The target is a response regulator transcription factor from Brevundimonas, and the sequence used may be a single domain of it. The site combines its acidic N-terminal stretch with helices and a loop nearer the C terminus.

Target sequence: MAVADLDEEDRPALTPRERDVVRWTAQGLTTRDMGALMGISPHTVGEHLKNIRRKLGTQNSAHTIAVAYRCGELTID

Starting antibody Fv, with heavy (HC) and light (LC) chains: VH: DVQLQESGPGLVKPSQSLSLTCSVTGYSITSGHYWSWIRQFPGNKLEWMGYISSRGRTRFNPSLKSRFSITRDTSKNQFFLKLNSVTTEDTATYYCTRLKKYSLEFDFWGQGTSVTVSS VL: DIQLTQTTSSLSASLGDRVTISCRASQDIRDNLNWYQQKPDGTVKLLIYYASILQSGVPSRFTASGSGRDYSLAISNLEQEDIATYFCQQNRRYPFTFGGGTKLEIK

Predicted starting complex, target first:
């Protein structure tokens, strides 16, 4: 059984914008791209990324994406 | 600082039940993460036995086939191992550990307690 | 279940050396690989998680790399305190499994 079968109680407390940032990061968007989509600076997108990593206990984007799939924040469709 | 400490009998007779306690300080077992048991057989092989979540849900290694349970006493900040119908093959050093909730690495370990199953 | 093989069960090296310990998984584990140090007294510490991320408080002379099925731990500038057995462990699939360990001795 893959570890991706986490219970709903184990879902991280990501904000709606943090979920969007995770999803767009997985799709390959840059912080500039995300800033344009959100109407904010790339620096502010970077702060969202730092908060996401702190919440998930990850240190880089590849690990963050892997954990997001594990927690059901991202799905393979 | 998070610390885990195993306690319990070091000798158990075959067919009896093994019971161990993990006492946790520096972090509440209801605040997050998974609280796990790992054992090490003679010859160094490590086996993950299972965990109990901060909300009390359990997951077990299928190799233990319902002989194994994990419970807790949240008022004492302790969690417990019970292994039924032991044989000499259950002789091992038993560790309690914390498994990080999302990244799933064992970041804190107890010192380990040696258990021998013998007549 | 995913098997992890540490082909070298023991190795001997001198103070100041660099050593590399290998771990091979029975299938692609996509960097879901952790490394632990077990001292002779039985105490265990996490060194590395997610293939290459150094745990807080672990000396930078420990490094790790790998992908797919093949992973390694490197220890540079060996010190006496590095006498230990090193285990890899996968968290790609339940049940979690460990390699057989590599015992490091310093002569």

Every effect on binding described here, like every structure, comes from computation rather than experiment. Antibody residues are labelled HC or LC, and unlabelled residues belong to the target. Each mutant is compared with the parent, meaning the best design so far.

At the start, HC Arg55 and HC Arg57 form salt bridges with Glu9 and Asp7. HC Tyr102 lies against Asp10, Arg11, Pro12 and Leu56, while LC Tyr50 covers Ala62, His63 and Ala66.

HC p.Arg57Lys with HC p.Leu104Ile is predicted to be strongly deleterious. In the parent, the CDR-H2 arginine pairs with Asp7 and the CDR-H3 leucine rests on Val3 and Arg70. Charge and hydrophobicity are conserved, so side-chain shape may matter, but the mutant has no reliably modelled complex to show which mutation is responsible.

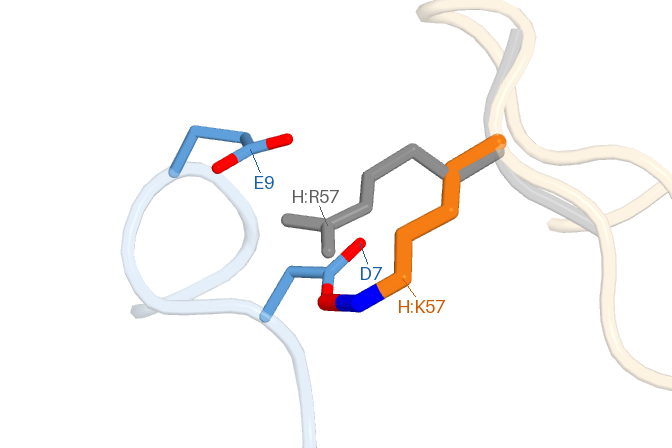
HC p.Arg57Lys near Asp7 and Glu9, with the old side chain gray, the new one orange and target residues blue. Each close-up shows one of several predicted models, with close polar atoms joined by dashes; some don't hold up in repeat predictions, and the text doesn't count them.

Combining HC p.Tyr34His and HC p.Tyr102Phe gives a large predicted loss. HC Tyr34 in CDR-H1 only grazes Leu6 and Asp10, whereas HC Tyr102 in CDR-H3 packs extensively and hydrogen-bonds to the Asp10 backbone. Phenylalanine's missing hydroxyl is a plausible cause, though the mutant cannot be placed on the target with confidence.

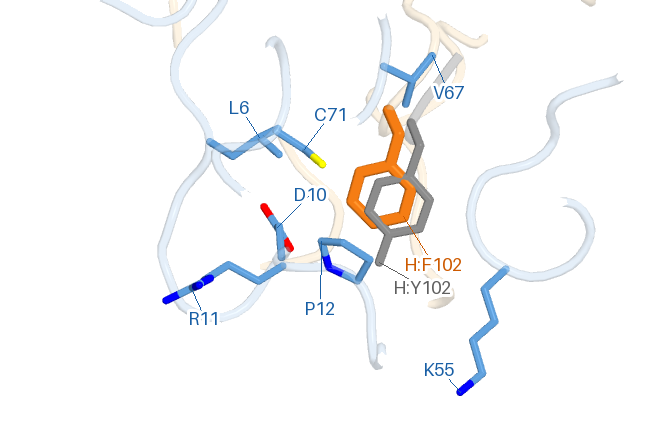
HC p.Tyr102Phe among Asp10, Arg11, Pro12 and Lys55.

HC p.Tyr34His with HC p.Ser103Thr is predicted to be neutral, and the parent stays. The histidine remains as peripheral as the tyrosine. In CDR-H3, threonine gains packing on His63 but loses serine's backbone hydrogen bond to Arg70, which now bonds to the LC Asn91 backbone. Tolerance of HC His34 here points to HC Phe102 as the likelier problem in the previous mutant.

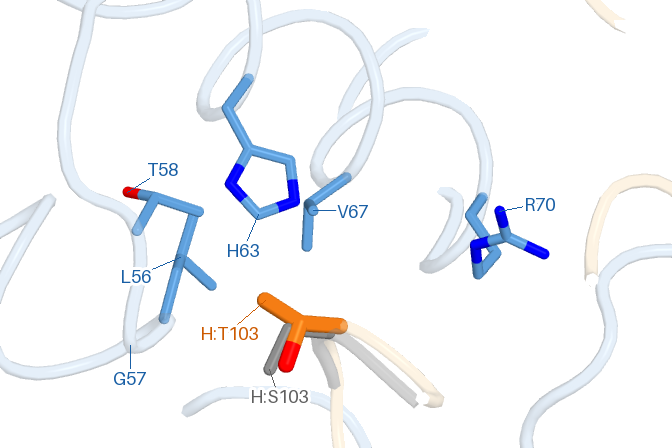
HC p.Ser103Thr beside His63, Val67 and Arg70.

The mutant carrying HC p.Tyr102Trp and LC p.Tyr94Phe ranks far lower. Tryptophan may be too bulky for the space between Pro12 and Leu56, while the CDR-L3 mutation takes a hydroxyl from a ring that contacts Val3. No dependable binding mode emerges to separate these effects.

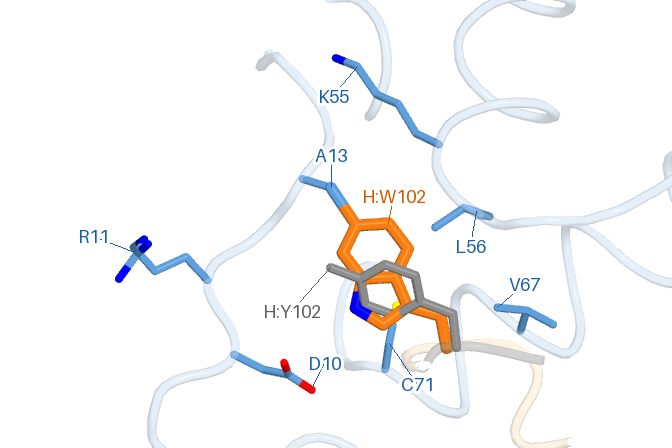
HC p.Tyr102Trp with Asp10, Arg11, Lys55 and Leu56.

Together, HC p.Ser103Thr and LC p.Arg93Phe are expected to enhance affinity, and this mutant becomes the parent. Threonine adds packing on His63, this time keeping the backbone bond to Arg70. In CDR-L3, arginine only brushes Met1, Ala2 and Val3, but phenylalanine packs against them, a sensible match for nonpolar residues. Elsewhere, HC Arg59 pairs with Asp5 and LC Arg92 makes a backbone bond with Ala4, while HC Arg57 releases Asp7. Neither mutation is tested alone.

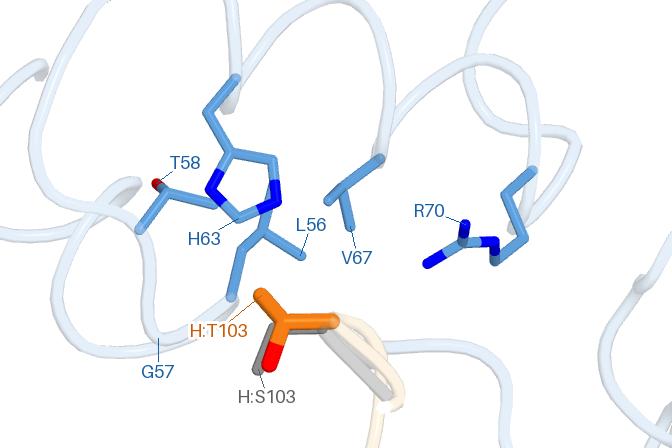
HC p.Ser103Thr with Leu56, His63 and Arg70.

HC p.Lys100Arg plus HC p.Lys101Gln is expected to reduce affinity sharply. The first mutation trades a glancing contact with Gly57 for packing on His63. The second removes a salt bridge to Asp10, leaving a glutamine that just reaches Leu6. HC Tyr102 also loses its bond to the Asp10 backbone, so a weaker hold on the acidic stretch may outweigh the new packing.

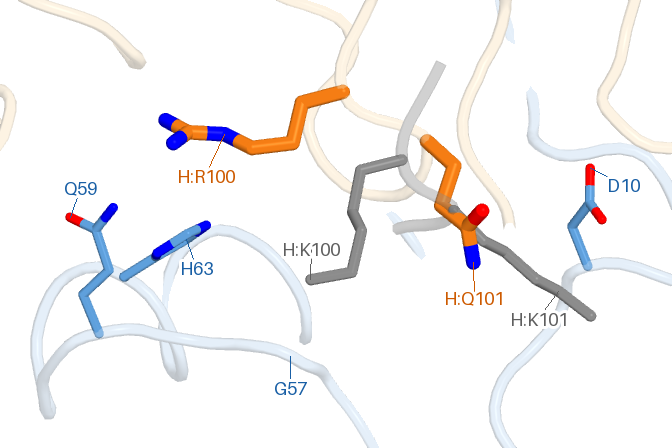
HC p.Lys101Gln and HC p.Lys100Arg with Asp10, Gly57, Gln59 and His63.

A large predicted loss follows HC p.Tyr102Leu with HC p.Leu104Ala. The parent's tyrosine contacts Leu6, Arg11, Pro12, Leu56 and Cys71, and its leucine lies against Leu6 and Arg70. Shrinking both probably strips away central packing, although the resulting complex is too uncertain to inspect.

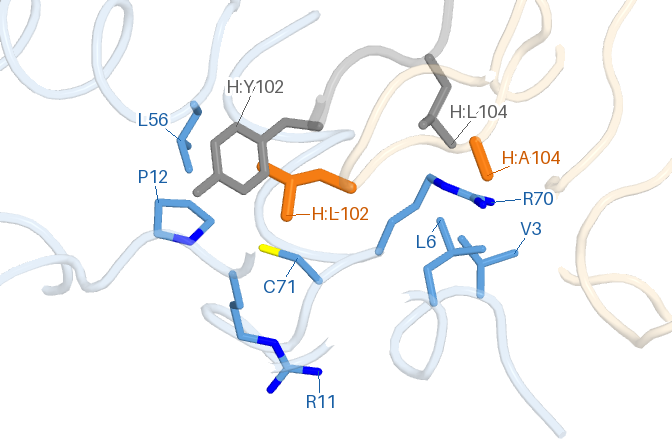
HC p.Tyr102Leu and HC p.Leu104Ala amid Leu6, Pro12, Leu56 and Arg70.

LC p.Asn32Phe with LC p.Asn91Asp is predicted to be beneficial, and both mutations join the parent. In CDR-L1, asparagine's hydrogen bond to Arg70 gives way to a ring packed against Ala66 and Arg70. In CDR-L3, a marginal contact becomes a salt bridge and a backbone hydrogen bond to Arg70. An aromatic face and a negative charge both suit arginine, though their separate contributions are unknown.

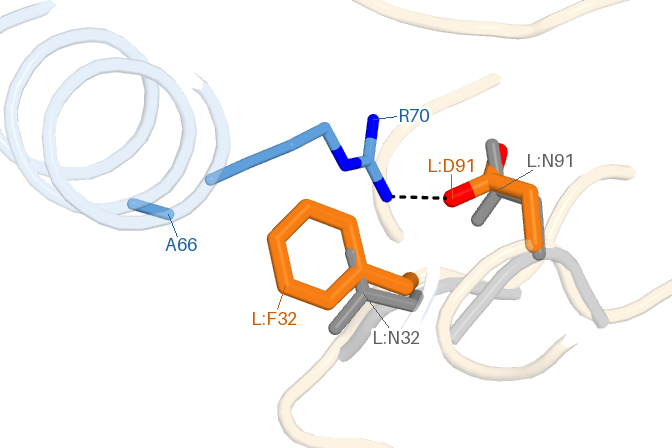
LC p.Asn91Asp and LC p.Asn32Phe beside Ala66 and Arg70.

With HC p.Lys101Phe and LC p.Asp91Gly, the design ranks far below the new parent. These mutations remove the charged partners of Asp10 and Arg70, respectively. Losing those salt bridges is a likely explanation, but there is no trustworthy model of the new contacts.

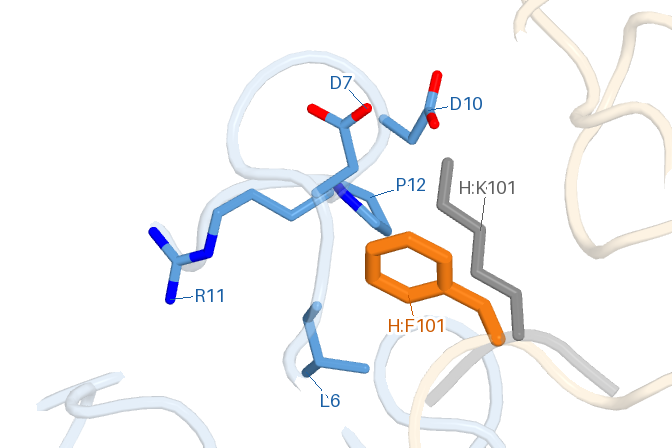
HC p.Lys101Phe near Leu6, Asp7 and Asp10.

HC p.Arg59Tyr and LC p.Arg92Gln leave predicted binding about the same and are not kept. The tyrosine gives up the Asp5 salt bridge and finds no stable partner, while the glutamine's backbone bonds to Val3 instead of Ala4. New contacts from HC Leu104 to Val3 and LC Tyr94 to Met1 may compensate, suggesting that the target's N terminus can settle in more than one way.

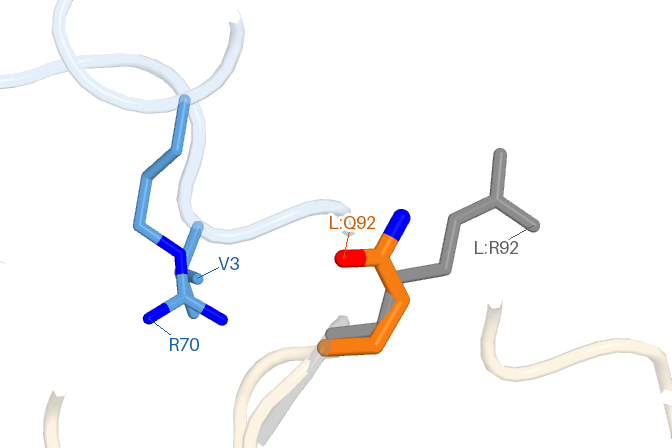
LC p.Arg92Gln with Val3 and Arg70.

The reversions LC p.Asp91Asn and LC p.Phe93Arg are predicted to be deleterious. Asparagine keeps the backbone bond to Arg70 but cannot form the salt bridge, and arginine only skims the N terminus where phenylalanine packs. This supports the value of the charge, the ring or both.

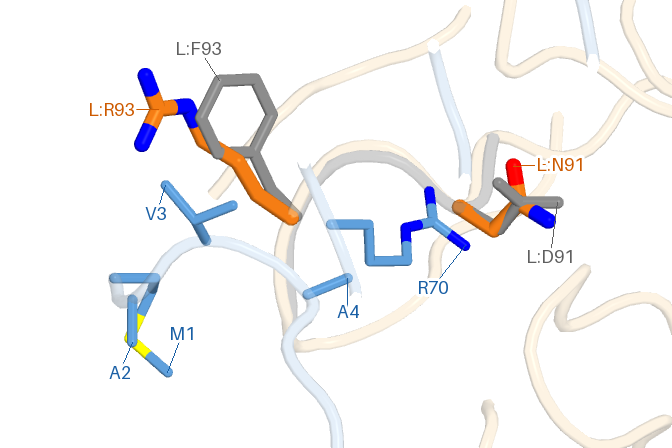
LC p.Phe93Arg and LC p.Asp91Asn with Met1 through Ala4 and Arg70.

Pairing HC p.Ser53Arg with HC p.Tyr102Asn is expected to reduce affinity. Where serine hardly reaches Asp10, the CDR-H2 arginine forms salt bridges with Asp7 and Asp10. Asparagine hydrogen-bonds to the Lys55 and Leu56 backbones but lacks tyrosine's packing on those residues and Pro12, as well as its bond to Asp10. HC Tyr34 also loses the hold it has on Asp10 in this parent. The added polar contacts apparently fall short of replacing these.

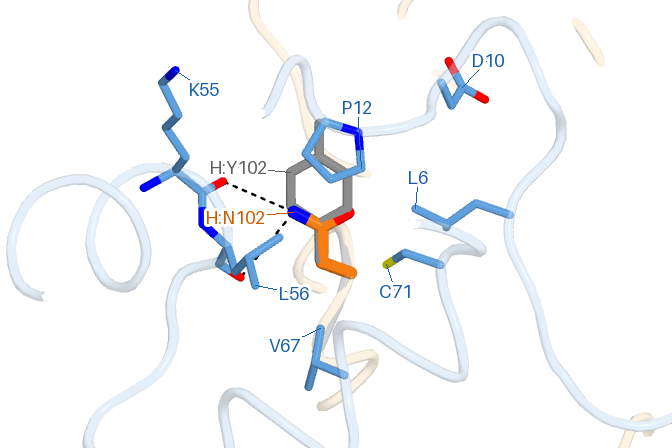
HC p.Tyr102Asn among Asp10, Pro12, Lys55 and Leu56.

LC p.Tyr50Ile with LC p.Asp91Asn brings a large predicted loss. The CDR-L2 tyrosine spans Ala62, His63 and Ala66, whereas isoleucine makes no lasting contact, perhaps because it is too short to reach that helix. Asparagine still hydrogen-bonds to Arg70, without the charge pairing, and HC Thr103 loses its packing on His63.

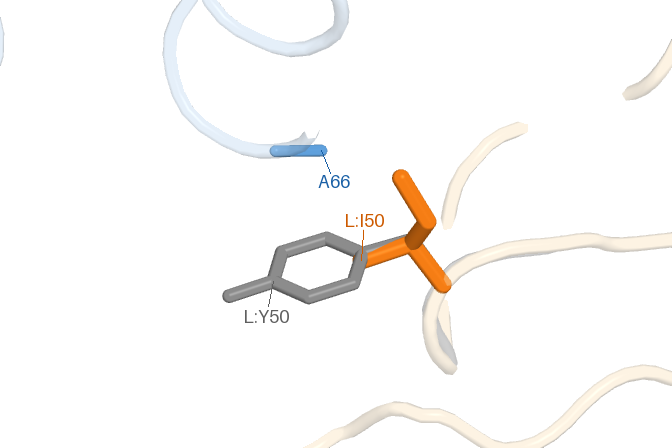
LC p.Tyr50Ile near Ala66, with the parent superimposed on the mutant's pose.

HC p.Tyr102Ser and LC p.Tyr94Phe are together predicted to be highly deleterious. Serine retains only Leu56 packing and the backbone bond to Arg70. Phenylalanine loses tyrosine's bond to the Asp5 backbone and shifts from Ala2 and Ala4 to Met1, Val3 and Leu6. The missing CDR-H3 ring seems the greater disruption, but the light-chain mutation may contribute.

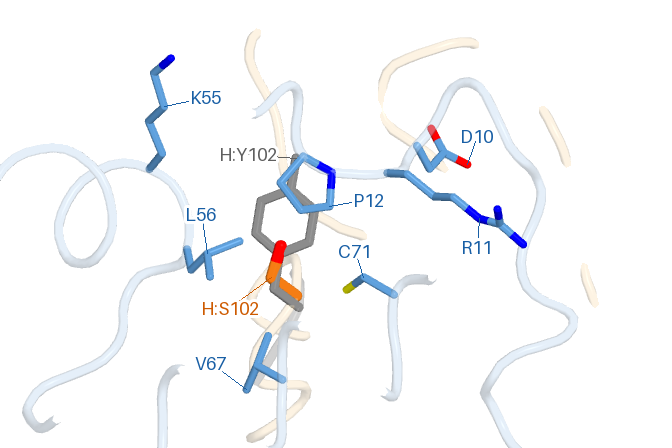
HC p.Tyr102Ser with Asp10, Pro12, Leu56 and Cys71.

The HC p.Lys101His, HC p.Leu104Gln mutant ranks lower. Histidine still packs on Asp10, but a hydrogen bond to its backbone replaces the salt bridge, and HC Tyr102 loses its own bond there. Glutamine rests on Arg70 as leucine does. A mostly uncharged histidine may be a poorer partner for Asp10, even though HC Arg57 now pairs with that residue.

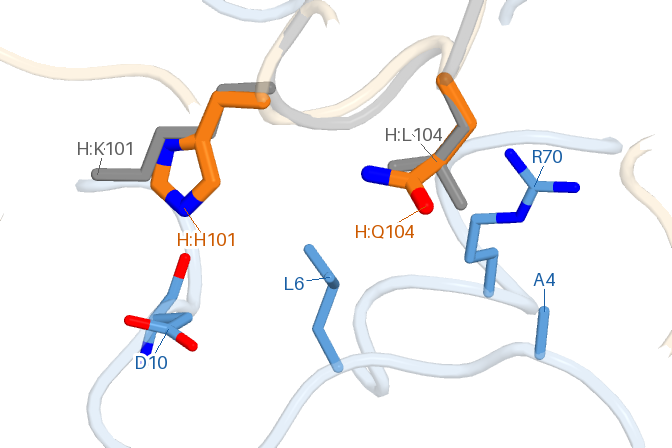
HC p.Lys101His and HC p.Leu104Gln with Ala4, Leu6, Asp10 and Arg70.

Affinity is expected to fall steeply with HC p.Leu104Gln and LC p.Tyr50Gln. HC Gln104 again keeps the Arg70 contact, but LC Gln50 touches only His63, giving up Ala62 and Ala66. The salt bridge from HC Arg59 to Asp5 also disappears. As with isoleucine at LC position 50, the result suggests that this helix favors a broad ring, although neither mutant isolates that position.

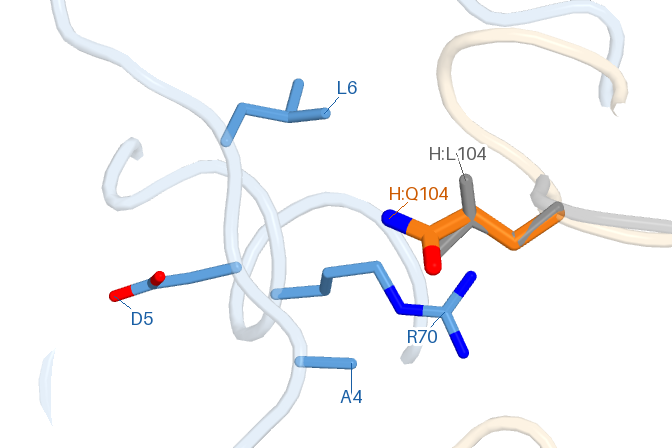
HC p.Leu104Gln near Ala4, Asp5, Leu6 and Arg70.

The best design overall carries HC p.Ser103Thr, LC p.Asn32Phe, LC p.Asn91Asp and LC p.Arg93Phe. It ranks far higher than the start, and its interface is predicted with moderate confidence.

Final sequence: VH: DVQLQESGPGLVKPSQSLSLTCSVTGYSITSGHYWSWIRQFPGNKLEWMGYISSRGRTRFNPSLKSRFSITRDTSKNQFFLKLNSVTTEDTATYYCTRLKKYTLEFDFWGQGTSVTVSS VL: DIQLTQTTSSLSASLGDRVTISCRASQDIRDFLNWYQQKPDGTVKLLIYYASILQSGVPSRFTASGSGRDYSLAISNLEQEDIATYFCQQDRFYPFTFGGGTKLEIK

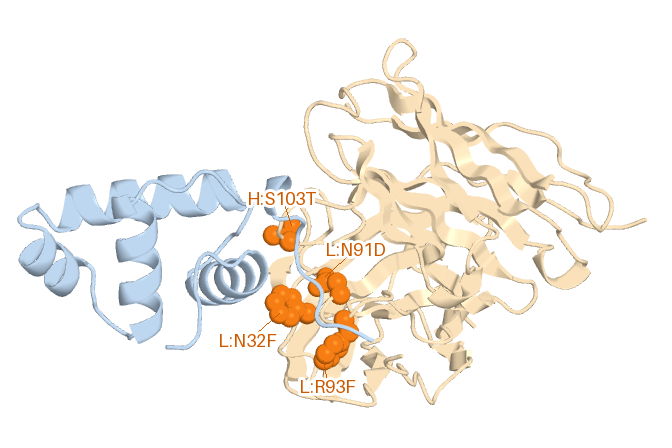
The final complex, with the target pale blue, the antibody pale orange and side chains that differ from the start as orange spheres.

Against this target, the predictions favor aromatic packing flanked by matched charges. Tyrosine is preferred at HC 102, where it sits among Leu6, Pro12, Lys55, Leu56 and Cys71 and bonds to the Asp10 backbone. LC Tyr50 and HC Thr103 cover the surface around His63, and LC Phe93 suits the nonpolar N terminus. Asp10 is best met by the positive charge of HC Lys101, and Arg70 by the negative charge of LC Asp91 with packing from LC Phe32 and HC Leu104.

HC 59 and LC 92 appear more tolerant. Because the mutations come in pairs, individual preferences remain inferences, but the predictions argue against replacing HC Tyr102 even with another aromatic, removing the ring at LC 50, or neutralizing HC 101 or LC 91.